Biochemist: The target is the protein component of ribonuclease P from Eubacteriales, part of the enzyme that trims precursor tRNAs.

Its sequence is: MTRTTALTENREFKRAYARGKTRAGKYLAVYCFRNRRNAGVNRYGLTVSKKVGNAVQRNRAKRLLRESLRLLEPRMKTGYDLVLVARTRILGARCQQVQSAMEEIFTEFGLIEGPRHD

The starting design, a 75-residue minibinder, is: MSEEEVVKMVFSKVKEVARLAATGNEANDEKMMKLRMELFDDYLPPLKKYIAENKNKEGNKGAKQALEFYKKLIE

The two are predicted to dock like this:
């Protein structure tokens, strides 16, 4: 059962971007907006920084975000609209690096418990 | 861009975001979004760089105040 869905409307995307709280890491930034209408789900928009160039690179950046989010989804609190923005450094990253950076940001927001440790 | 110019722009743009947010008007969301993107991509990096390069100098007090203002109102 997925606990996240795509943001379906441009105005919801803009609202989260405009009004959400922001945290950033090396590979991505996250805008997080509390939406009490999200019963048992989160909604997300994946996008790429204006500085990431060609279509292949932009598609790879989005895929890295989507794969990392899918792995973290089971641990996430619900009730939020999230915009995830890939930064240019993501193009040189492996999936595990992106996942770790994303997890740290989600932890800072209180969306999941802290990163796994040995 | 000089530190003074970056500091001025950060204060100005954060204030505008806050003013637009206070209206509660959804019509302002696109403008707020663009201002926040500009702050994050174009102004915050040089502001942080200036602070880091001058951390022991009293002269960067304005830059530190601008960053705190951003964090308080945007983050």
């Amino acid at each position: 059962m997925t606990r996240t869905t795509a943001l379906t409307e441009n105005r919801e995307f803009k609202r989260a971007y405009a009004r959400g709280k922001t945290r950033a890491g090396k590979y991505l930034a996250v805008y997080c907006f509390r939406n009490r209408r999200n019963a048992g789900v989160n909604r997300y928009g994946l996008t790429v920084s204006k500085k990431v160039g060609n279509a292949v690179q932009r598609n790879r950046a989005k895929r890295l975000l989507r794969e990392s989010l899918r792995l973290l989804e089971p641990r996430m609190k619900t009730g939020y609209d999230l915009v995830l923005v890939a930064r240019t450094r993501i193009l040189g990253a492996r999936c595990q690096q992106v996942q770790s950076a994303m997890e740290e940001i989600f932890t800072e927001f209180g969306l999941i418990e802290g990163p796994r440790h040995d | 861009m000089s530190e003074e110019e970056v500091v001025k722009m950060v204060f100005s743009k954060v204030k505008e975001v806050a003013r637009l947010a206070a209206t509660g008007n959804e019509a302002n969301d696109e403008k707020m979004m663009k201002l926040r993107m500009e702050l994050f991509d174009d102004y915050l990096p040089p502001l942080k760089k200036y602070i880091a390069e001058n951390k022991n100098k009293e002269g960067n007090k304005g830059a530190k105040q601008a960053l705190e203002f951003y964090k308080k109102l945007i983050e």

What is the site like?

Structural biologist: All structures and binding effects here are computed predictions, with no experimental measurement behind them. The site is rich in positive charge. It spans a target helix carrying Arg11, Lys14, Tyr17, Ala18 and Arg19, strands carrying Lys21, Thr22, Ala24, Ala29 and Tyr31, and loop residues Gly20, Ser49, Lys50 and Lys51. The binder meets it mainly through its second helix.

Biochemist: The first trial makes the binder swaps p.Asp29Asn, p.Glu30Gln, p.Arg36Lys and p.Asp41Val. Does this variant hold the target more tightly?

Structural biologist: Seemingly not; its predicted grip loosens, so the start remains the running best. There, binder Asp29 and Glu30 form salt bridges with target Arg19 and Lys14, respectively, which neutral amides cannot do. Binder Arg36 hydrogen-bonds to target Thr22 and the backbone of Ala18 and Gly20, while binder Asp41 only grazes target Lys50 and Lys51. The variant cannot be placed reliably, so its contacts are unknown, and no single swap takes the blame.

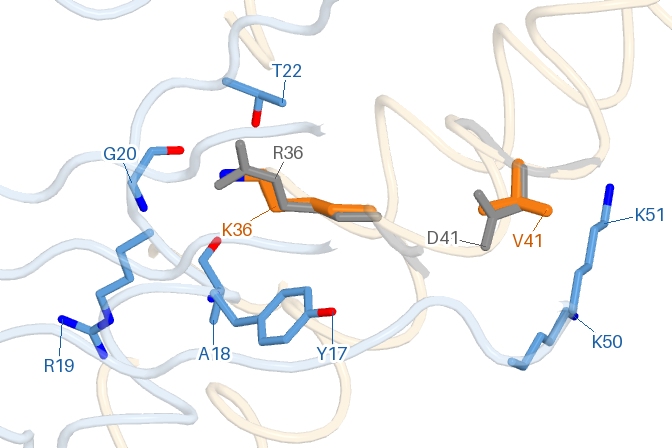
Swaps p.Arg36Lys and p.Asp41Val are overlaid on the earlier pose, with old side chains gray, new ones orange, and target residues, including Ala18 and Lys50, blue. Dashes in these pictures mark polar contacts in a single prediction; only those that persist from model to model count as bonds in the text.

Biochemist: Should a variant with p.Arg36Tyr, p.Asp42Glu, p.Ile74Gln and p.Glu75Tyr bind worse than the running best?

Structural biologist: Yes, far worse in the prediction, with no dependable pose. Tyrosine probably cannot reproduce arginine's hydrogen bonds, and lengthening binder Asp42 might disturb its salt bridge with target Lys50. Binder Ile74 and Glu75 only brush the target around Thr22.

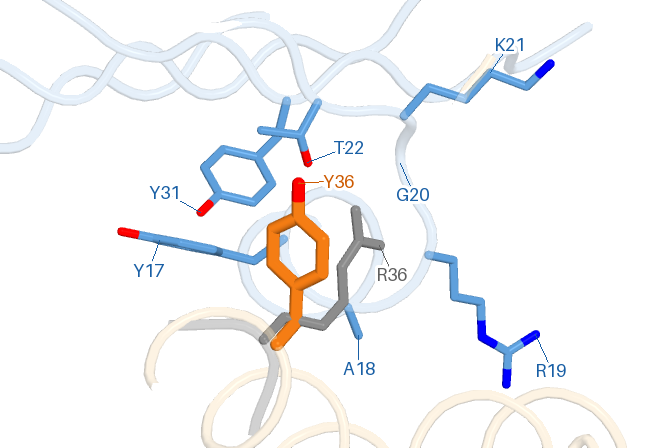
Swap p.Arg36Tyr is overlaid on the earlier pose near target Ala18, Gly20 and Tyr31.

Biochemist: Is p.Arg36Met alone likely to hurt the interaction?

Structural biologist: Yes, it is predicted to hurt badly. Besides hydrogen bonding, binder Arg36 rests against target Ala18 and Tyr31. Methionine keeps a long, flexible chain but lacks the guanidinium group that donates hydrogen bonds to backbone carbonyls. Its placement is uncertain, but I infer that packing alone is insufficient here.

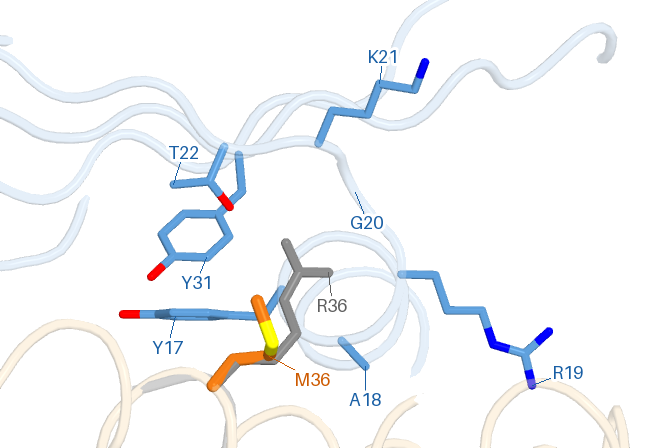
Swap p.Arg36Met is laid onto the earlier pose beside target Ala18, Gly20 and Thr22.

Biochemist: With p.Glu26Arg, p.Arg36Val, p.Phe40Leu and p.Glu75Ala, does the binder become less sticky toward the target?

Structural biologist: Yes, much less sticky as modelled, and no clear pose emerges. Binder Glu26 pairs with target Arg11, so reversing its charge may cause repulsion. Binder Phe40 covers target Ala24, Ala29 and Arg87, where leucine may fit differently. Still, losing binder Arg36 could be enough to explain the drop.

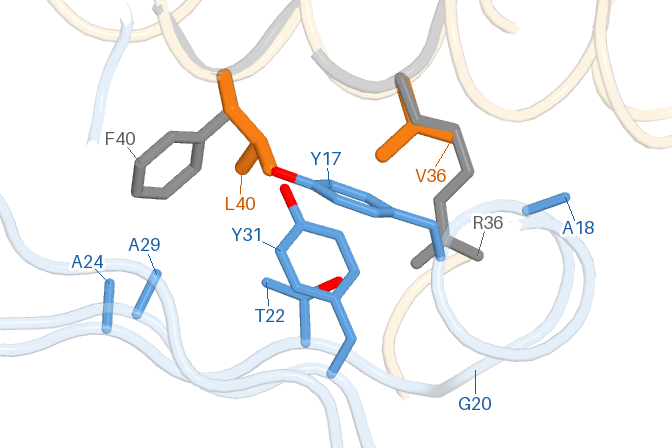
Swaps p.Arg36Val and p.Phe40Leu appear on the earlier pose with target Ala18, Ala24 and Ala29.

Biochemist: Is the interaction likely to be reinforced by p.Asp29Tyr?

Structural biologist: No, it is expected to be severely undermined. Binder Asp29 lies against target Lys14 and Ala18 while pairing with Arg19. Tyrosine removes the charge and adds a bulky ring. Either could matter, and without a trustworthy pose I cannot separate them.

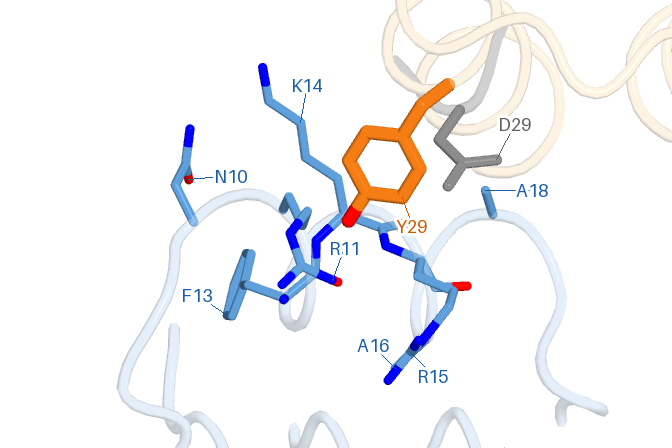
Swap p.Asp29Tyr is superimposed on the earlier pose near target Lys14, Arg15 and Ala18.

Biochemist: Does the variant with p.Met33Asp, p.Arg36Phe, p.Ile74Ser and p.Glu75Gln hold on more tightly?

Structural biologist: Seemingly not; its computed grip loosens greatly, and its position is unresolved. Binder Met33 nestles among target Lys14, Tyr17 and Ala18, where a short, charged aspartate could be costly to bury. Phenylalanine also lacks arginine's side-chain donors, so this trial cannot isolate the methionine's value.

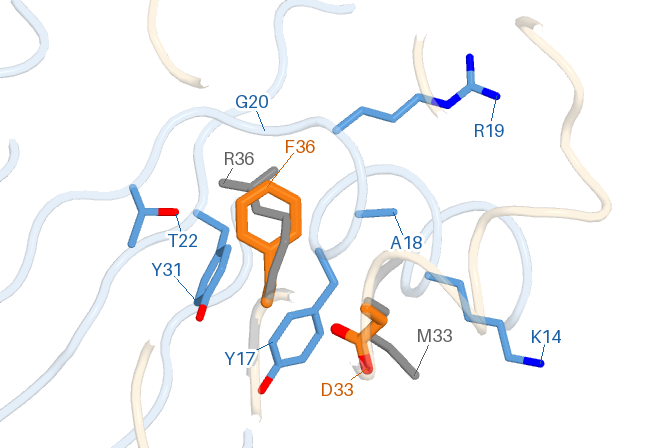
Swaps p.Arg36Phe and p.Met33Asp are overlaid on the earlier pose by target Lys14, Tyr17 and Ala18.

Biochemist: Should the p.Arg36His variant bind worse than the running best?

Structural biologist: Yes, it is predicted to bind far worse. Histidine can hydrogen-bond, but it is shorter and mostly neutral. It probably cannot span target Ala18, Gly20 and Thr22 as arginine does, though there is no reliable pose to confirm that.

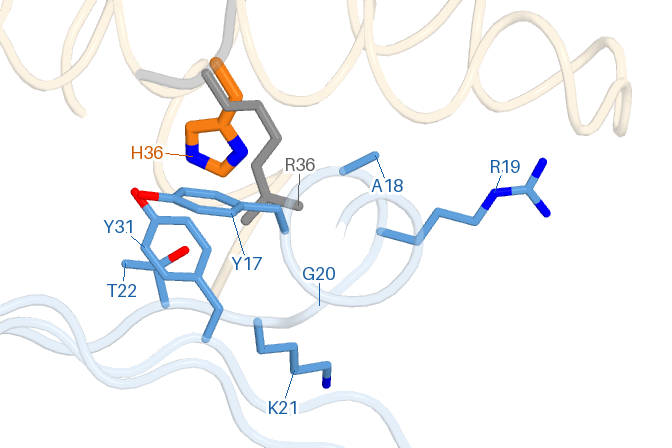
Swap p.Arg36His appears on the earlier pose beside target Ala18, Gly20 and Thr22.

Biochemist: Are p.Gly24Phe, p.Asp29Leu, p.Glu30Asp and p.Arg36Leu together likely to hurt?

Structural biologist: Yes, the predicted harm is large, and the new contacts are uncertain. The leucines can supply neither the salt bridge to target Arg19 nor the side-chain bonds to the target backbone. Shortening binder Glu30 may also strain its pairing with target Lys14. Binder Gly24, in a loop, hardly reaches target Arg19.

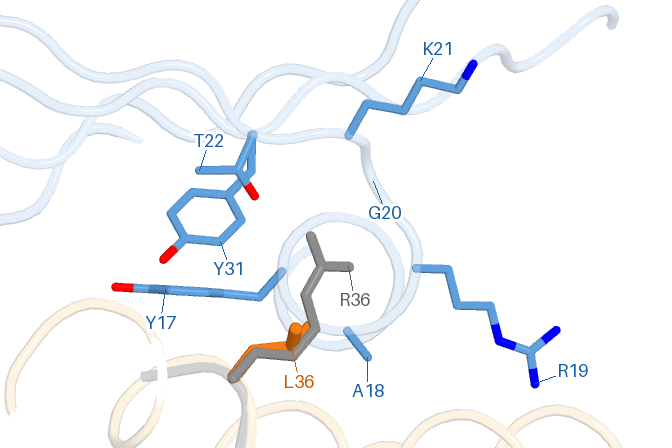
Swap p.Arg36Leu is laid onto the earlier pose near target Ala18, Arg19 and Gly20.

Biochemist: With p.Val14Ile, p.Arg36Ala, p.Asp42Asn and p.Glu75Gln, does the binder become less sticky?

Structural biologist: Yes, far less sticky by prediction, with no settled pose. Alanine removes most of binder Arg36's side chain, and asparagine removes the charge facing target Lys50. These seem likelier causes than changing binder Val14, which sits in the first helix without lasting target contact.

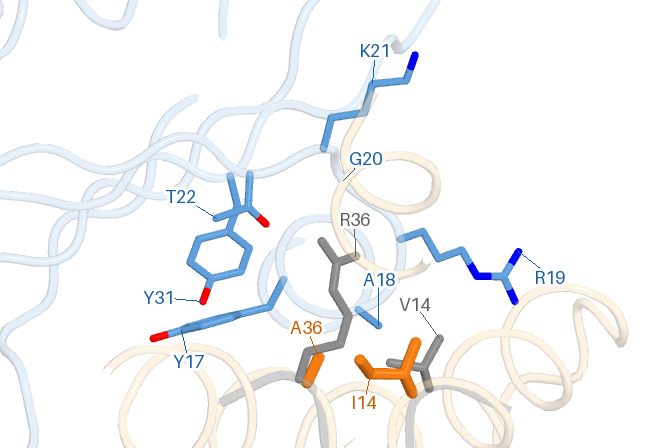
Swaps p.Arg36Ala and p.Val14Ile are overlaid on the earlier pose, with target Ala18, Gly20 and Tyr31 drawn.

Biochemist: Are p.Glu26Asp and p.Arg36Met likely to reinforce the interaction?

Structural biologist: No, they are predicted to undermine it greatly, leaving the pose undefined. Aspartate keeps the charge facing target Arg11 with less reach. Since p.Arg36Met alone already does large damage in the prediction, this says little about binder position 26.

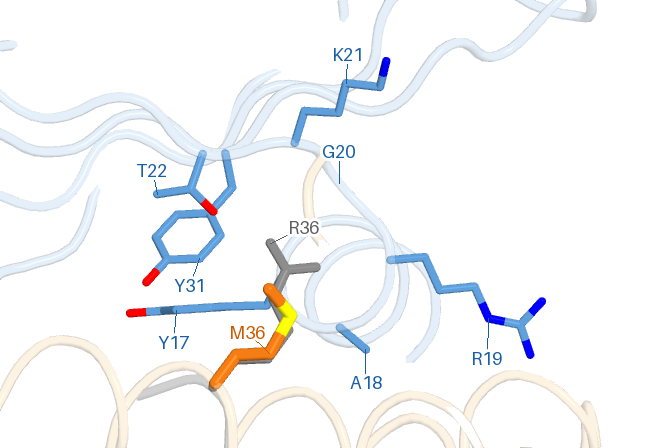
Swap p.Arg36Met is superimposed on the earlier pose by target Tyr17, Ala18 and Tyr31.

Biochemist: Does the p.Asp41Glu variant hold on more tightly?

Structural biologist: Seemingly yes; its predicted grip tightens, and it becomes the running best. Binder Asp41 only skims target Lys50 and Lys51, whereas Glu41 hydrogen-bonds to target Ser49 and makes a backbone hydrogen bond to Lys51. The extra methylene plausibly helps it reach this loop while keeping a suitable charge.

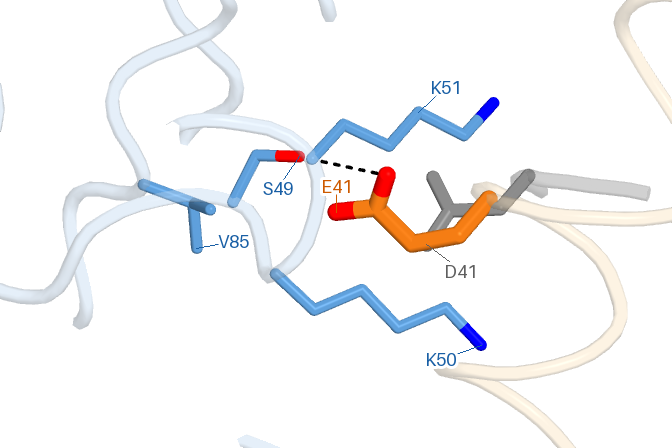
Swap p.Asp41Glu is shown with target Ser49, Lys50 and Lys51.

Biochemist: Should adding p.Arg36Ile and p.Glu75Tyr make it bind worse than that running best?

Structural biologist: Yes, far worse as computed, so neither is kept. Binder Arg36 still bonds to the backbone of target Ala18 and Gly20 in the running best, while binder Glu75 scarcely meets target Lys21 and Thr22. The variant has no convincing pose, but nonpolar isoleucine is the likelier culprit.

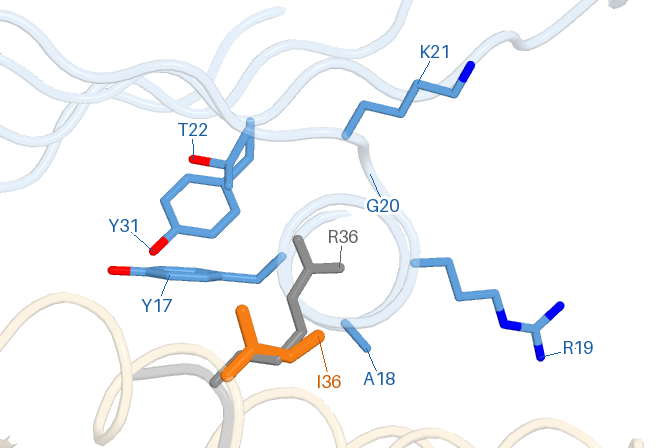
Swap p.Arg36Ile appears on the earlier pose near target Ala18, Gly20 and Tyr31.

Biochemist: Is combining p.Met32Ile, p.Glu41Asp, p.Asn60Ser and p.Ile74Phe likely to hurt?

Structural biologist: No, it is predicted to help, and all four swaps enter the running best. Binder Phe74 makes a backbone-to-backbone hydrogen bond with target Thr22, which isoleucine only grazed, and binder Leu73 gains a backbone hydrogen bond to target Lys21. Binder Ile32 leans on target Ala18 as methionine did. The restored binder Asp41 loses the bond to target Ser49 but keeps that to Lys51, and binder position 60 still has no steady contact. Better seating of the third helix may explain the gain, but no swap is isolated.

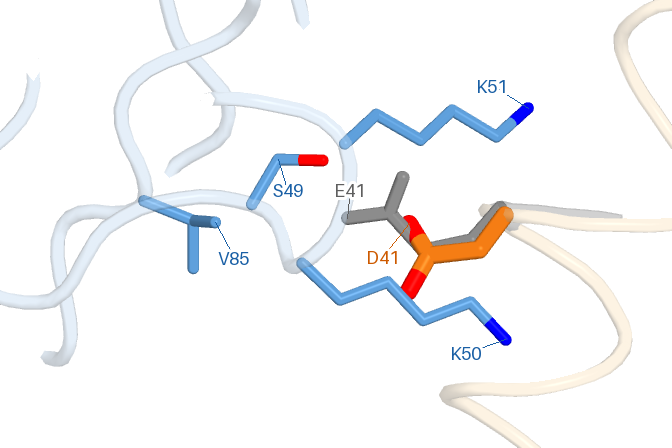
Swap p.Glu41Asp is shown beside target Ser49, Lys50 and Lys51.

Biochemist: With p.Glu30Gly and p.Phe40Met, does the binder become less sticky?

Structural biologist: No, it is modelled as stickier, and both swaps carry forward. Binder Gly30 gives up the salt bridge to target Lys14, while binder Asp29 regains packing against that lysine. Binder Met40 covers target Ala24 and Ala29 but drops phenylalanine's contact with Arg87. These changes, mostly losses, do not readily explain the improvement.

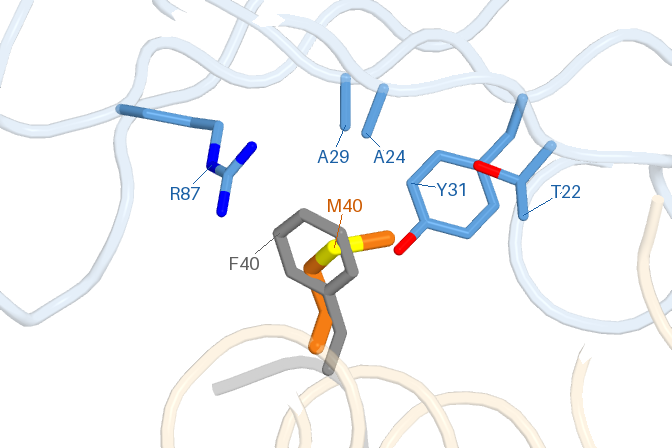
Swap p.Phe40Met is shown with target Ala24, Ala29 and Arg87.

Biochemist: Is the interaction likely to be reinforced by p.Asp29Ser?

Structural biologist: No, the prediction has it sharply undermined, so aspartate stays. Binder Ser29 loses the salt bridge to target Arg19 and only brushes Lys14 and Ala18. With small serine and bulky tyrosine both faring badly, the missing negative charge is a plausible common cause.

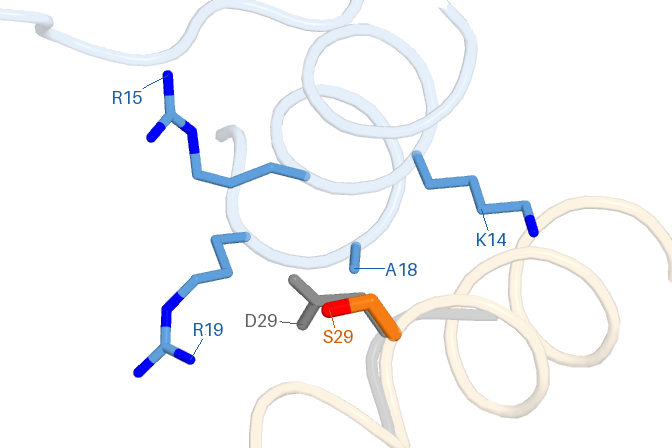
Swap p.Asp29Ser is shown near target Lys14, Ala18 and Arg19.

Biochemist: Does the variant with p.Leu73Ile and p.Glu75Asp hold on more tightly?

Structural biologist: Seemingly not; its modelled grip loosens, and the running best stands. Binder Ile73 loses leucine's backbone hydrogen bond to target Lys21. Binder Glu75 rests on target Thr22, whereas aspartate merely skims that strand. Branching near the backbone or a shorter acid might unseat the binder's tail.

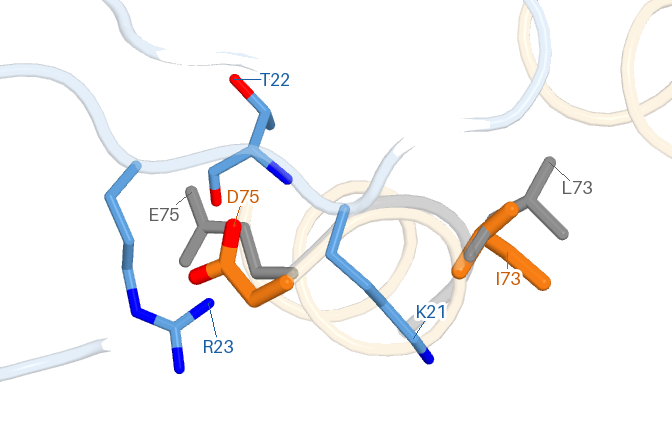
Swaps p.Glu75Asp and p.Leu73Ile are shown by target Lys21, Thr22 and Arg23.

Biochemist: Should a variant with p.Met40Leu and p.Phe74Ile bind worse than the running best?

Structural biologist: Yes, it is expected to bind far worse, and neither swap is kept. Binder Leu40 gains a backbone hydrogen bond to target Arg87 but loses the packing on Ala24 and Ala29. Binder Ile74 loses the backbone bond with target Thr22. Either loss, or both, could be responsible.

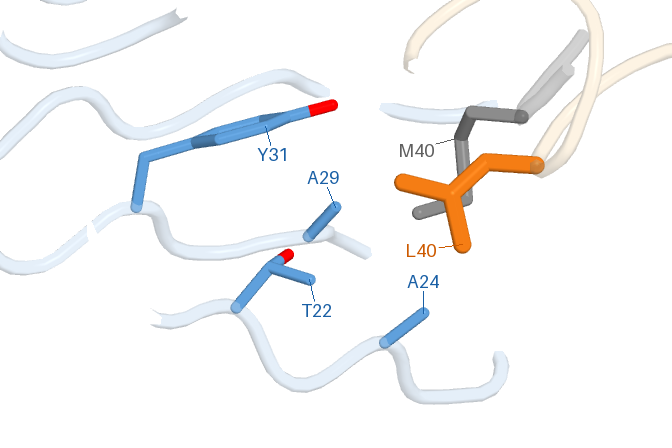
Swap p.Met40Leu is shown with target Ala24, Ala29 and Tyr31.

Biochemist: Which design is best overall?

Structural biologist: The one carrying p.Glu30Gly, p.Met32Ile, p.Phe40Met, p.Asn60Ser and p.Ile74Phe, with position 41 back at aspartate. It is predicted to bind far better than the start, and its interface is modelled with confidence.

Its sequence is: MSEEEVVKMVFSKVKEVARLAATGNEANDGKIMKLRMELMDDYLPPLKKYIAENKNKEGSKGAKQALEFYKKLFE

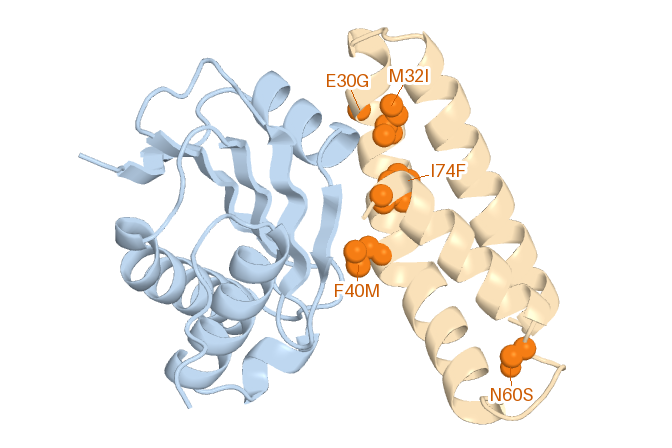
The whole final complex shows the target in pale blue and the binder in pale orange, with side chains that differ from the start as orange spheres.

Biochemist: What does this target want from a binder?

Structural biologist: The predictions most clearly favor arginine at binder position 36, bonding to the backbone of target Tyr17, Ala18 and Gly20 in the best design, and aspartate at 29, paired with target Arg19. Binder Glu26 and Asp42 add salt bridges to target Arg11 and Lys50, though neither is tested alone. Either acid at binder position 41 can engage target Lys51, with glutamate ahead in the only direct comparison.

They also favor nonpolar packing, with binder Ile32, Met33 and Met37 against the target helix and binder Met40 over target Ala24 and Ala29. The binder's tail of Leu73, Phe74 and Glu75 meets target Lys21 and Thr22, largely through backbone bonds. Support for that tail and for positions 32 and 40 comes from combined swaps.

The predictions argue against replacing binder Arg36, removing the charge at 29, or pairing leucine at 40 with isoleucine at 74, and less strongly against isoleucine at 73 with aspartate at 75. They favor well-placed acids over sheer negative charge, since the best design does without binder Glu30 and its salt bridge.